Our target is a type VI secretion protein from Enterobacteriaceae, with this sequence: MKTLHLDLRAREGVNNNAKGASLATVVRIYQLKDRQAFDNTDYPSLFAGDGQALQADRVAEKDVRLRPGESVTVDMPMETSAQFVAVAAMFIDPDLTQNSWRLVLTRDELDPARPRIIEASQNQLTLHPFKEK

And we start from this 68-residue minibinder: SKEDEEEFFKLFKQLIEKFKEKSSKWSPIVREARSDYLKYFQNILESGKPVDIKEAISDLKLMIPMFD

Computed backbone of the complex, before any changes:
Amino acid sequence: MKTLHLDLRAREGVNNNAKGASLATVVRIYQLKDRQAFDNTDYPSLFAGDGQALQADRVAEKDVRLRPGESVTVDMPMETSAQFVAVAAMFIDPDLTQNSWRLVLTRDELDPARPRIIEASQNQLTLHPFKEK
Amino acid sequence: SKEDEEEFFKLFKQLIEKFKEKSSKWSPIVREARSDYLKYFQNILESGKPVDIKEAISDLKLMIPMFD
Repeated sequence: MKTLHLDLRAREGVNNNAKGASLATVVRIYQLKDRQAFDNTDYPSLFAGDGQALQADRVAEKDVRLRPGESVTVDMPMETSAQFVAVAAMFIDPDLTQNSWRLVLTRDELDPARPRIIEASQNQLTLHPFKEK
Repeated sequence: SKEDEEEFFKLFKQLIEKFKEKSSKWSPIVREARSDYLKYFQNILESGKPVDIKEAISDLKLMIPMFD
């Protein structure tokens, strides 16, 4: 059974606006059957309510609160019907042109022995490549 | 400017009312993070710096629908 294993790393400058103040950030992690709805849902709709916009596709979810400079490990079973892991950060001033507030991993991009590292810096999420690349 | 201060105050009041109306439905972790955003905007209001107030208006406009 595959394991969803992530290392979420917040820089000291995470979730800031033009003033440089950093805020704790909710990072939402979905296990999804299909990614189309996630890719096509805009920022406020994705986070509105309890995340109802993705109810049809989601098979598991977890919210993590990252403080500036904090790292949090996420370990959860990868559901057998899940084909994608979607990660979205609730930034106060997200870049809605580049949509760097969210990213998606396929099931095959996961490694139970080596966590995937996702860095939150300013208003961006960045997936670190495996060193083998 | 006074126009920016009036707009900020109007939007911040709307955000506070949304919080009061909706927050019981949110998970505790989401509620805590959104409470932090209210504190952030309150600090901007209290500082009174015109540049900070003006720049926060767009943030408030984005946050209001997110609090649904």

The site is built mostly from the target's strands and loops. The binder's second helix lies against target Asp63, Val64 and Arg65 and reaches the target's nonpolar Leu23, Met90 and Ile92, while its third helix meets target Lys19, Tyr43 and the loop around Ile92. All the structures and binding effects here come from computer models, and none has been measured. We compare each mutant with the parent, meaning the best design so far.

The first mutant changes serine 27 to aspartate, isoleucine 29 to phenylalanine, glutamate 32 to methionine and aspartate 52 to asparagine. Put simply, these edits are predicted to make the binder stick less tightly. In the parent, Ile29 rests on target Asp63 through Arg65, and Glu32 forms a salt bridge with that arginine. Methionine cannot keep the charge pair, but the mutant has no reliable pose to tell us which edit matters.

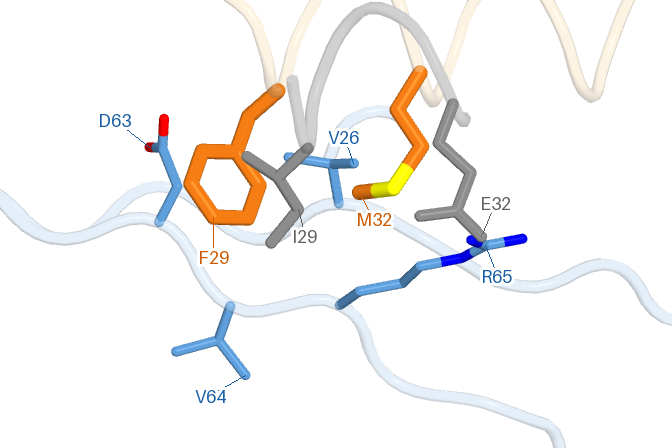
Isoleucine 29 to phenylalanine and glutamate 32 to methionine, with old side chains gray, new ones orange, and target Val26, Asp63, Val64 and Arg65 blue. Dashes in these pictures mark polar contacts in a single prediction; a bond that most other predictions lack is treated as absent in the text.

Next come glutamate 7 to alanine, arginine 34 to asparagine, tyrosine 40 to glycine and leucine 62 to lysine. Predicted binding after these edits is much weaker, and the placement is uncertain. The parent's Arg34 hydrogen-bonds to the backbone of target Phe47, and its Tyr40 to target Asn17. Glycine removes that tyrosine's ring and tends to loosen a helix, though any of the edits could contribute.

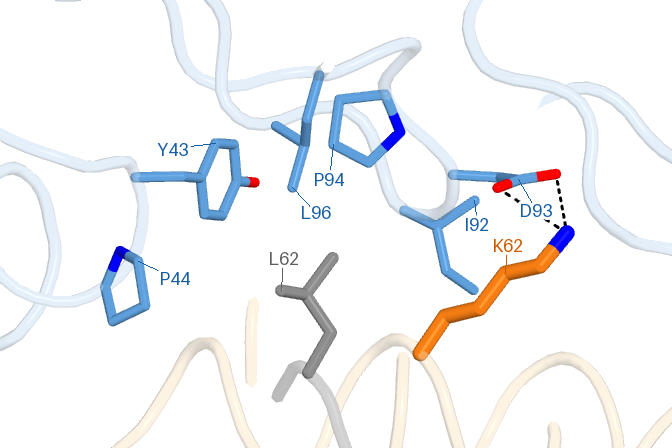
Leucine 62 to lysine, near target Tyr43, Pro44, Asp93 and Pro94.

With tyrosine 37 to arginine, the binder is expected to bind far less readily. Its tyrosine lies against target Leu23 and Ile92 and hydrogen-bonds to target Asn15 and the Met90 backbone. The mutant finds no convincing pose, perhaps because a flexible, charged chain is a poor substitute for a ring on this partly greasy surface.

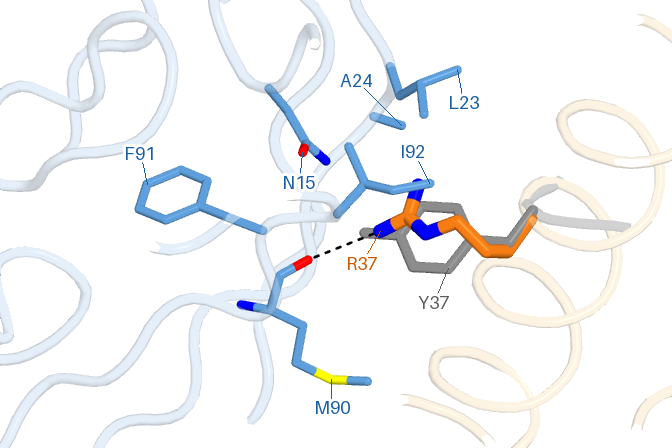
Tyrosine 37 to arginine, among target Asn15, Leu23, Met90 and Ile92.

If you change the binder's methionine 63 to isoleucine, predicted binding goes down sharply. Methionine touches target Ile92, and the mutant cannot be placed with confidence. Both side chains are nonpolar, so shape is the likely issue: isoleucine is shorter and branches close to the backbone.

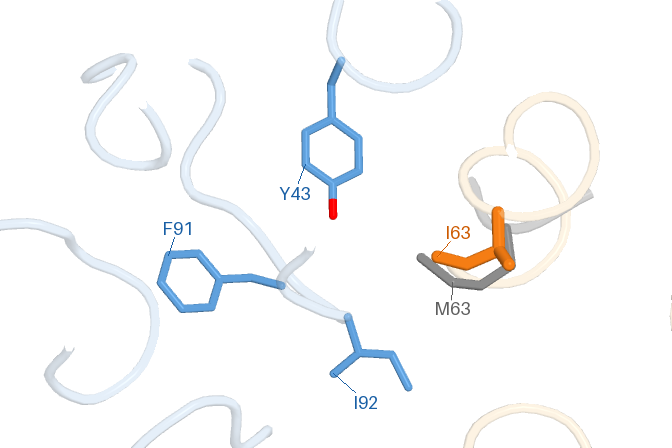
Methionine 63 to isoleucine, beside target Tyr43, Phe91 and Ile92.

So here's the deal with serine 27 to arginine, isoleucine 29 to histidine, glutamate 32 to aspartate and aspartate 52 to isoleucine: the mutant is predicted to bind worse. The shorter acid at 32 may struggle to reach target Arg65, and position 52 loses its negative charge beside target Lys19. Without a trustworthy pose these are guesses, and the starting design remains the parent.

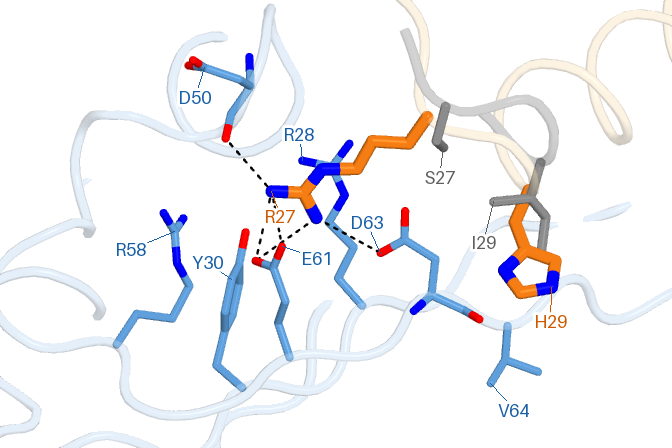
Serine 27 to arginine and isoleucine 29 to histidine, near target Arg28, Glu61, Asp63 and Val64.

Put simply, glutamine 42 to glutamate makes the binder stick more tightly in the model. Neither side chain has a lasting contact with the target. Elsewhere, binder Asp59 comes up against target Asp93, but the contacts don't really explain the gain. We carry Glu42 forward.

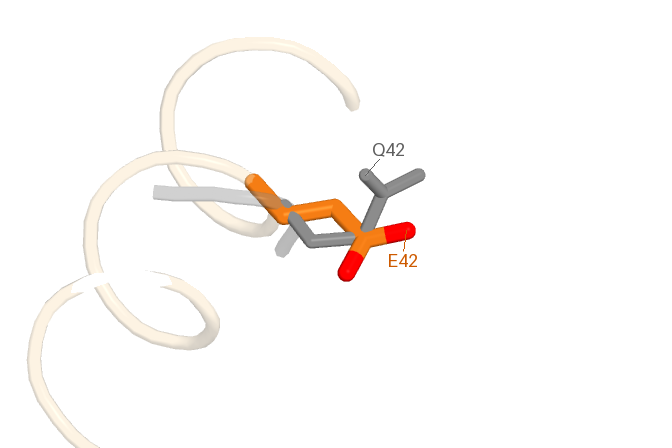
Glutamine 42 to glutamate, with no target residue close enough to draw.

Now take isoleucine 29 to threonine, alanine 33 to leucine, aspartate 36 to glutamate and leucine 62 to lysine. Computed binding after these edits is stronger, and this becomes the parent. Where Ala33 only grazes the target, Leu33 covers target Ala24, Thr25, Val26 and Arg65. Binder Thr29 keeps the same neighbours, and Glu36 keeps the salt bridge to target Arg65. Position 62 leaves the patch around target Tyr43 and Pro94 to pair with target Asp93.

The pose shifts as well. Binder Ser27 gains a hydrogen bond to target Asp63, while binder Arg34 loses its own to target Phe47. Binder Tyr37 leaves target Ile92 and moves its backbone partner from target Met90 to Ala24. No single edit can take the credit, and you have already seen Lys62 fare badly in other company.

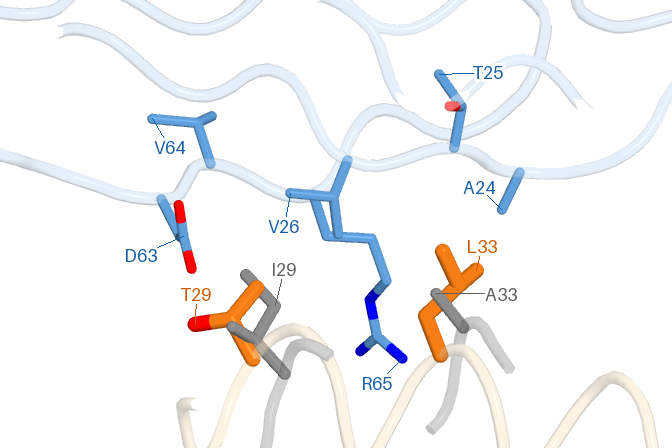
Isoleucine 29 to threonine and alanine 33 to leucine, with target Ala24 through Val26 and Asp63 through Arg65.

With lysine 25 to leucine and methionine 63 to lysine, the binder is predicted to bind much less readily. No dependable pose emerges. The parent's Lys25 only brushes target Gly49, so suspicion falls on putting a charge beside nonpolar target Ile92, although the two edits aren't separated.

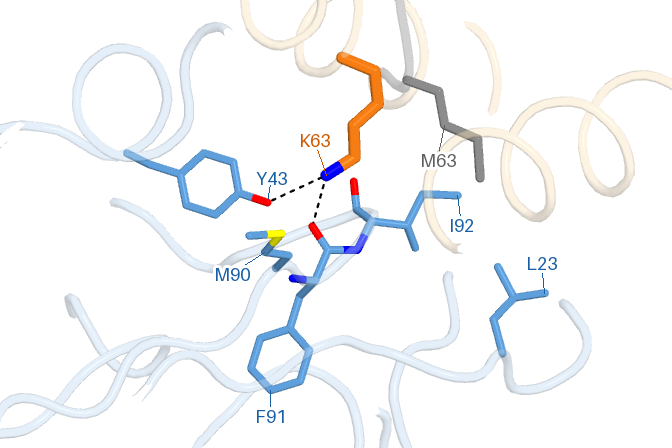
Methionine 63 to lysine, near target Leu23, Tyr43, Met90 and Ile92.

If you change tyrosine 37 to glutamate and lysine 62 to arginine, modelled binding goes down a long way. Binder Arg62 preserves the salt bridge with target Asp93, but Glu37 holds none of the tyrosine's contacts with target Asn15, Leu23 and Ala24. The missing tyrosine is the likelier cause, which fits the earlier arginine at 37.

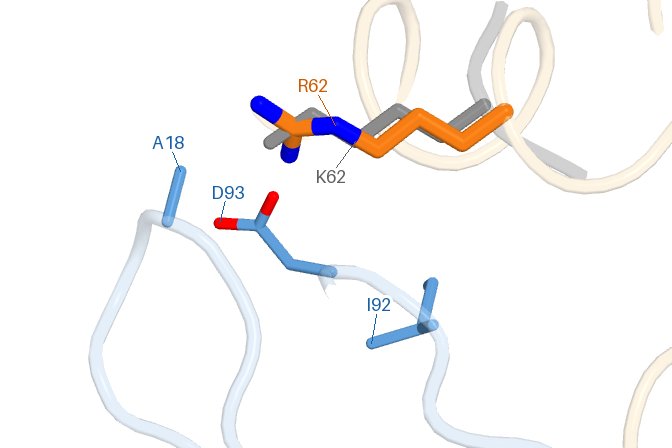
Lysine 62 to arginine, with target Ala18, Ile92 and Asp93.

Here's the story with leucine 33 to phenylalanine and glutamate 36 to phenylalanine: the mutant is expected to bind far worse. Its pose is unresolved, but one ring may crowd the surface around target Val26 where leucine fits, and the other cannot form a salt bridge with target Arg65.

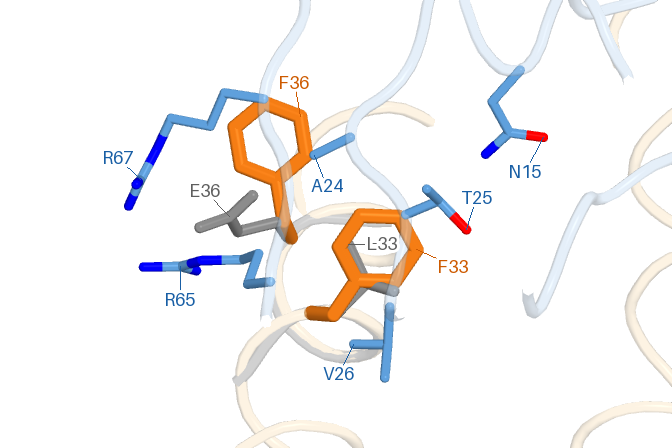
Leucine 33 and glutamate 36 each to phenylalanine, laid onto the parent's pose near target Ala24, Val26, Arg65 and Arg67.

In plain terms, glutamate 32 to tyrosine with leucine 33 to phenylalanine is predicted to make the binder stick far less tightly. It adopts a different pose altogether. Position 32 trades its salt bridge with target Arg65 for contacts with target Arg28, Phe47 and Ala48, and Phe33 lands on target Met90, Pro94 and Trp101. These new contacts apparently don't compensate for the old arrangement.

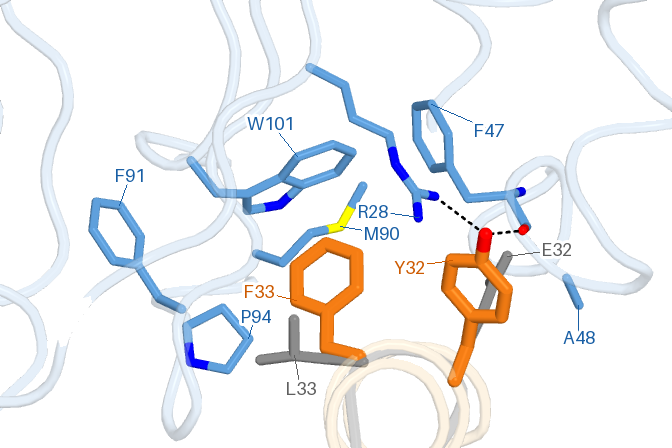
Leucine 33 to phenylalanine and glutamate 32 to tyrosine, with the parent laid onto the new pose by target Arg28, Phe47, Met90 and Trp101.

After glutamate 55 to phenylalanine and serine 58 to glutamate, predicted binding is stronger. Binder Glu55 touches target Lys19, whereas Phe55 spreads over both that lysine and its neighbour Ala18. Binder Glu58 also settles against this alanine, which serine hardly reaches. Fuller coverage of the loop plausibly outweighs some lost packing on target Arg65, and both edits join the parent.

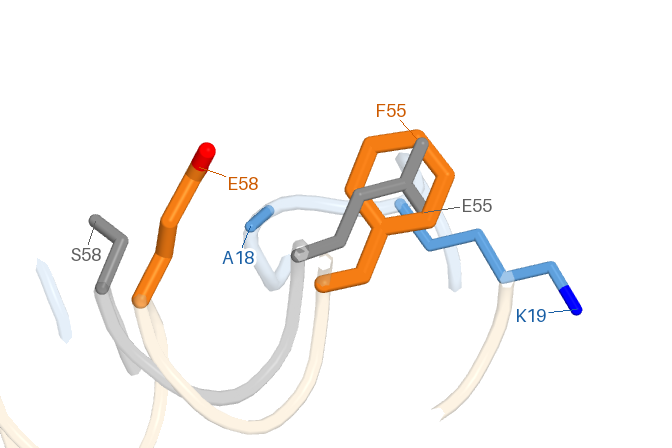
Glutamate 55 to phenylalanine and serine 58 to glutamate, beside target Ala18 and Lys19.

With glutamate 36 to glycine, the modelled binder binds far less readily. In the current parent, Glu36 forms salt bridges with target Arg65 and Arg67, and glycine reaches neither. That argues for an acid here, although glycine may also weaken the helix.

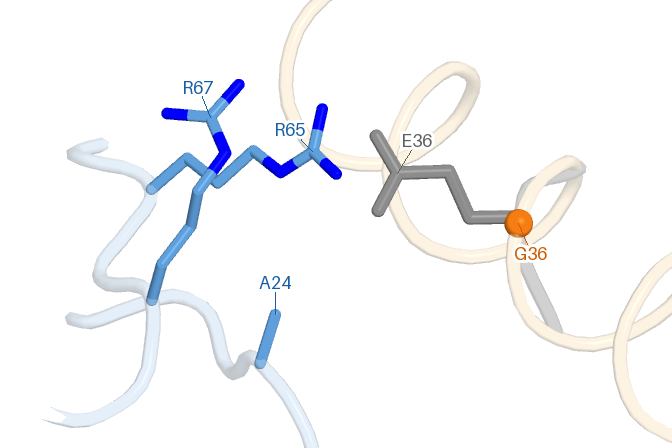
Glutamate 36 to glycine, with target Ala24, Arg65 and Arg67.

If you change valine 30 to histidine, glutamate 32 to glutamine, leucine 33 to valine and aspartate 68 to glutamate, predicted binding drops steeply. Binder His30 gains a hydrogen bond to target Asp63 but leaves target Met90. Binder Gln32 gives up the salt bridge to target Arg65, and Val33 no longer reaches target Thr25. Position 68 keeps its backbone hydrogen bond with target Gly49, so the second helix seems the likelier source of trouble.

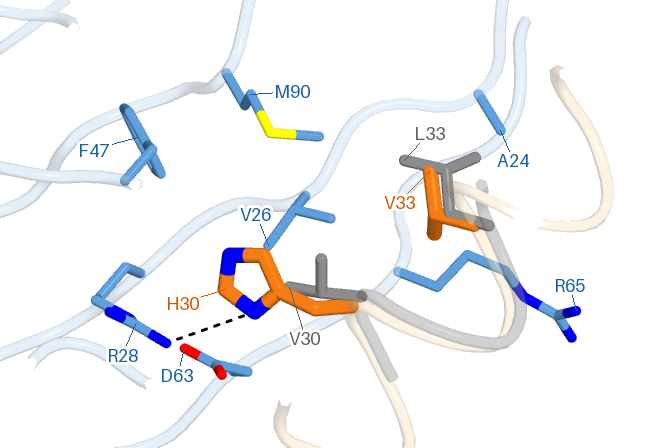
Leucine 33 to valine and valine 30 to histidine, near target Ala24, Val26, Asp63, Arg65 and Met90.

So here's the deal with glutamate 36 to tyrosine, tyrosine 37 to isoleucine, glutamate 58 to arginine and lysine 62 to leucine: computed binding is far worse. We have no reliable pose, but these edits remove the charges that pair with target Arg65, Arg67 and Asp93, along with the tyrosine that bonds to target Asn15. Several losses probably add up.

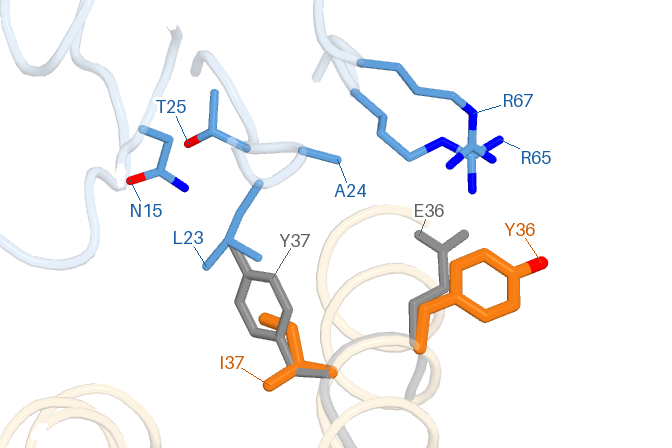
Glutamate 36 to tyrosine and tyrosine 37 to isoleucine, laid onto the parent's pose by target Asn15, Leu23, Arg65 and Arg67.

Now we have threonine 29 to lysine, leucine 33 to alanine, aspartate 59 to glutamine and aspartate 68 to glutamate. Put simply, the binder is expected to stick much less tightly, and where it sits is unclear. The parent's Asp59 hydrogen-bonds to target Asn17 and the Ala18 backbone, a geometry the longer glutamine may miss. Alanine also strips away most of the leucine's bulk, and Lys29 would bring positive charge toward target Arg65.

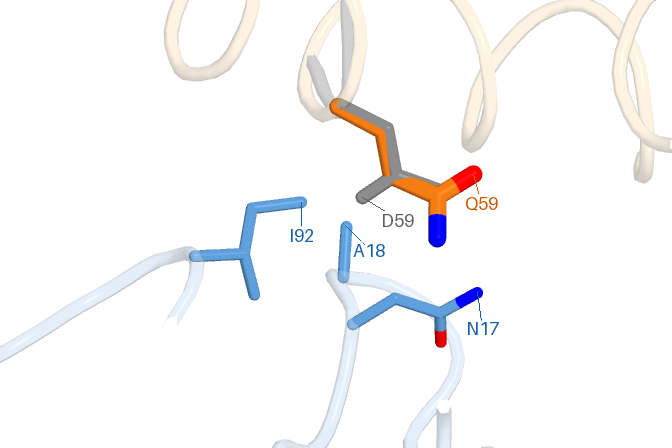
Aspartate 59 to glutamine, laid onto the parent's pose near target Asn17, Ala18 and Ile92.

Predicted binding after phenylalanine 55 to tryptophan is weaker. Either ring rests on target Ala18 and Lys19, and binder Lys62 even gains contact with target Ile92. The contacts don't account for the decline, though the larger ring may fit less neatly.

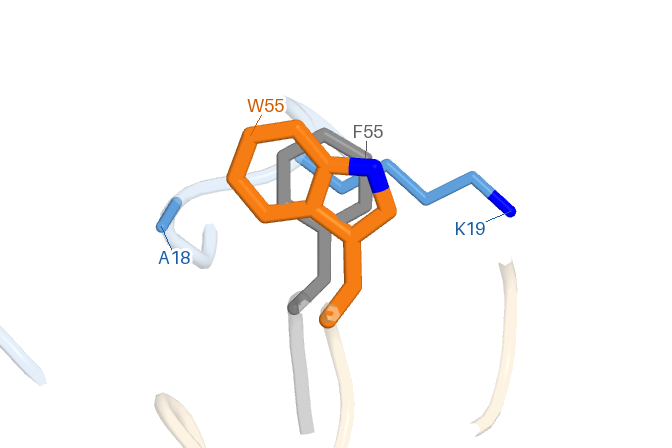
Phenylalanine 55 to tryptophan, beside target Ala18 and Lys19.

With serine 1 to glycine and methionine 66 to proline, the binder is predicted to bind less readily. Position 1 has no stable contact either way. Proline loses the methionine's contact with target Ile92, and the backbone hydrogen bond between binder Asp68 and target Gly49 disappears, perhaps because proline distorts the end of the helix.

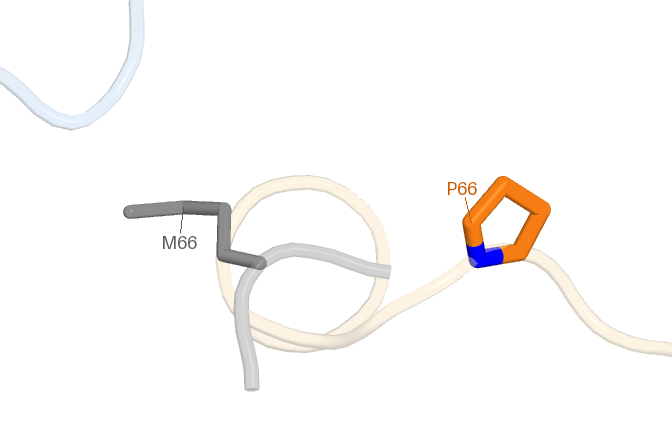
Methionine 66 to proline, with the parent laid onto the new pose and no target residue close enough to draw.

If you change leucine 33 to methionine, computed binding goes down sharply. Methionine still touches target Ala24 and Val26 but exchanges target Thr25 for Arg65, and binder Tyr37 loses its hydrogen bond to target Asn15. Since this edit comes alone, it suggests that leucine's particular shape helps seat this stretch of helix. The parent stays.

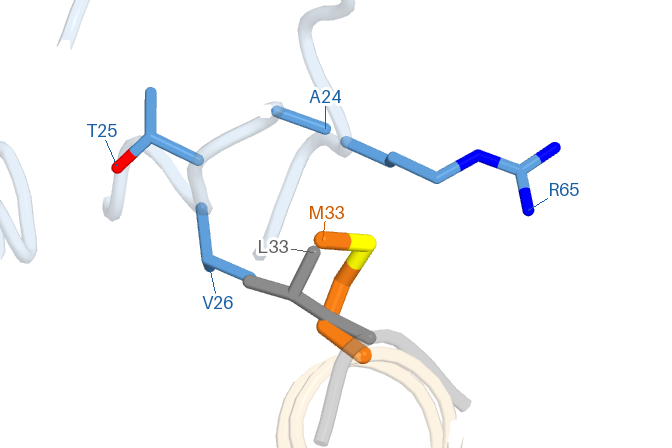
Leucine 33 to methionine, with target Ala24, Thr25, Val26 and Arg65.

The best design overall therefore carries isoleucine 29 to threonine, alanine 33 to leucine, aspartate 36 to glutamate, glutamine 42 to glutamate, glutamate 55 to phenylalanine, serine 58 to glutamate and leucine 62 to lysine. It is predicted to bind far better than the starting design, with a confidently modelled interface.

Here is its sequence: SKEDEEEFFKLFKQLIEKFKEKSSKWSPTVRELRSEYLKYFENILESGKPVDIKFAIEDLKKMIPMFD

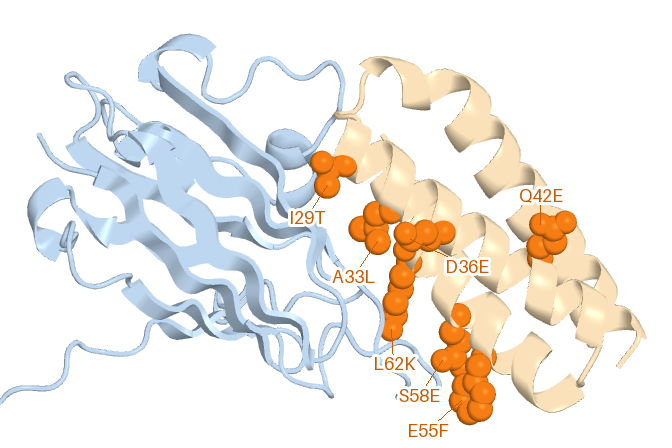
The whole final complex, with the target pale blue, the binder pale orange and side chains that differ from the start as orange spheres.

So what does this target want? On the binder's second helix, the predictions favor leucine at 33 against target Ala24 through Val26, an acid at 36 facing target Arg65 and Arg67, and tyrosine at 37 to cover target Leu23 while bonding to target Asn15. On the third helix, they favor methionine at 63 against target Ile92, and phenylalanine over tryptophan at 55 on target Ala18 and Lys19. Single edits support each of those choices.

With less certainty, because the evidence comes from combined edits, they favor glutamate at 32 for target Arg65, glutamate at 58 and aspartate at 59 along the target's Asn17 and Ala18 loop, lysine at 62 for target Asp93, and methionine at 66 for target Ile92. Glutamate at 42 is preferred too, for no clear structural reason.

The predictions argue against glycine or proline at helical contact positions, a charge at 37 or 63, an aromatic ring at 33, and removing the acids that face the target's arginines. Be wary even of swapping one nonpolar side chain for another, because at 33 and 63 a modest change of shape carries a large predicted cost.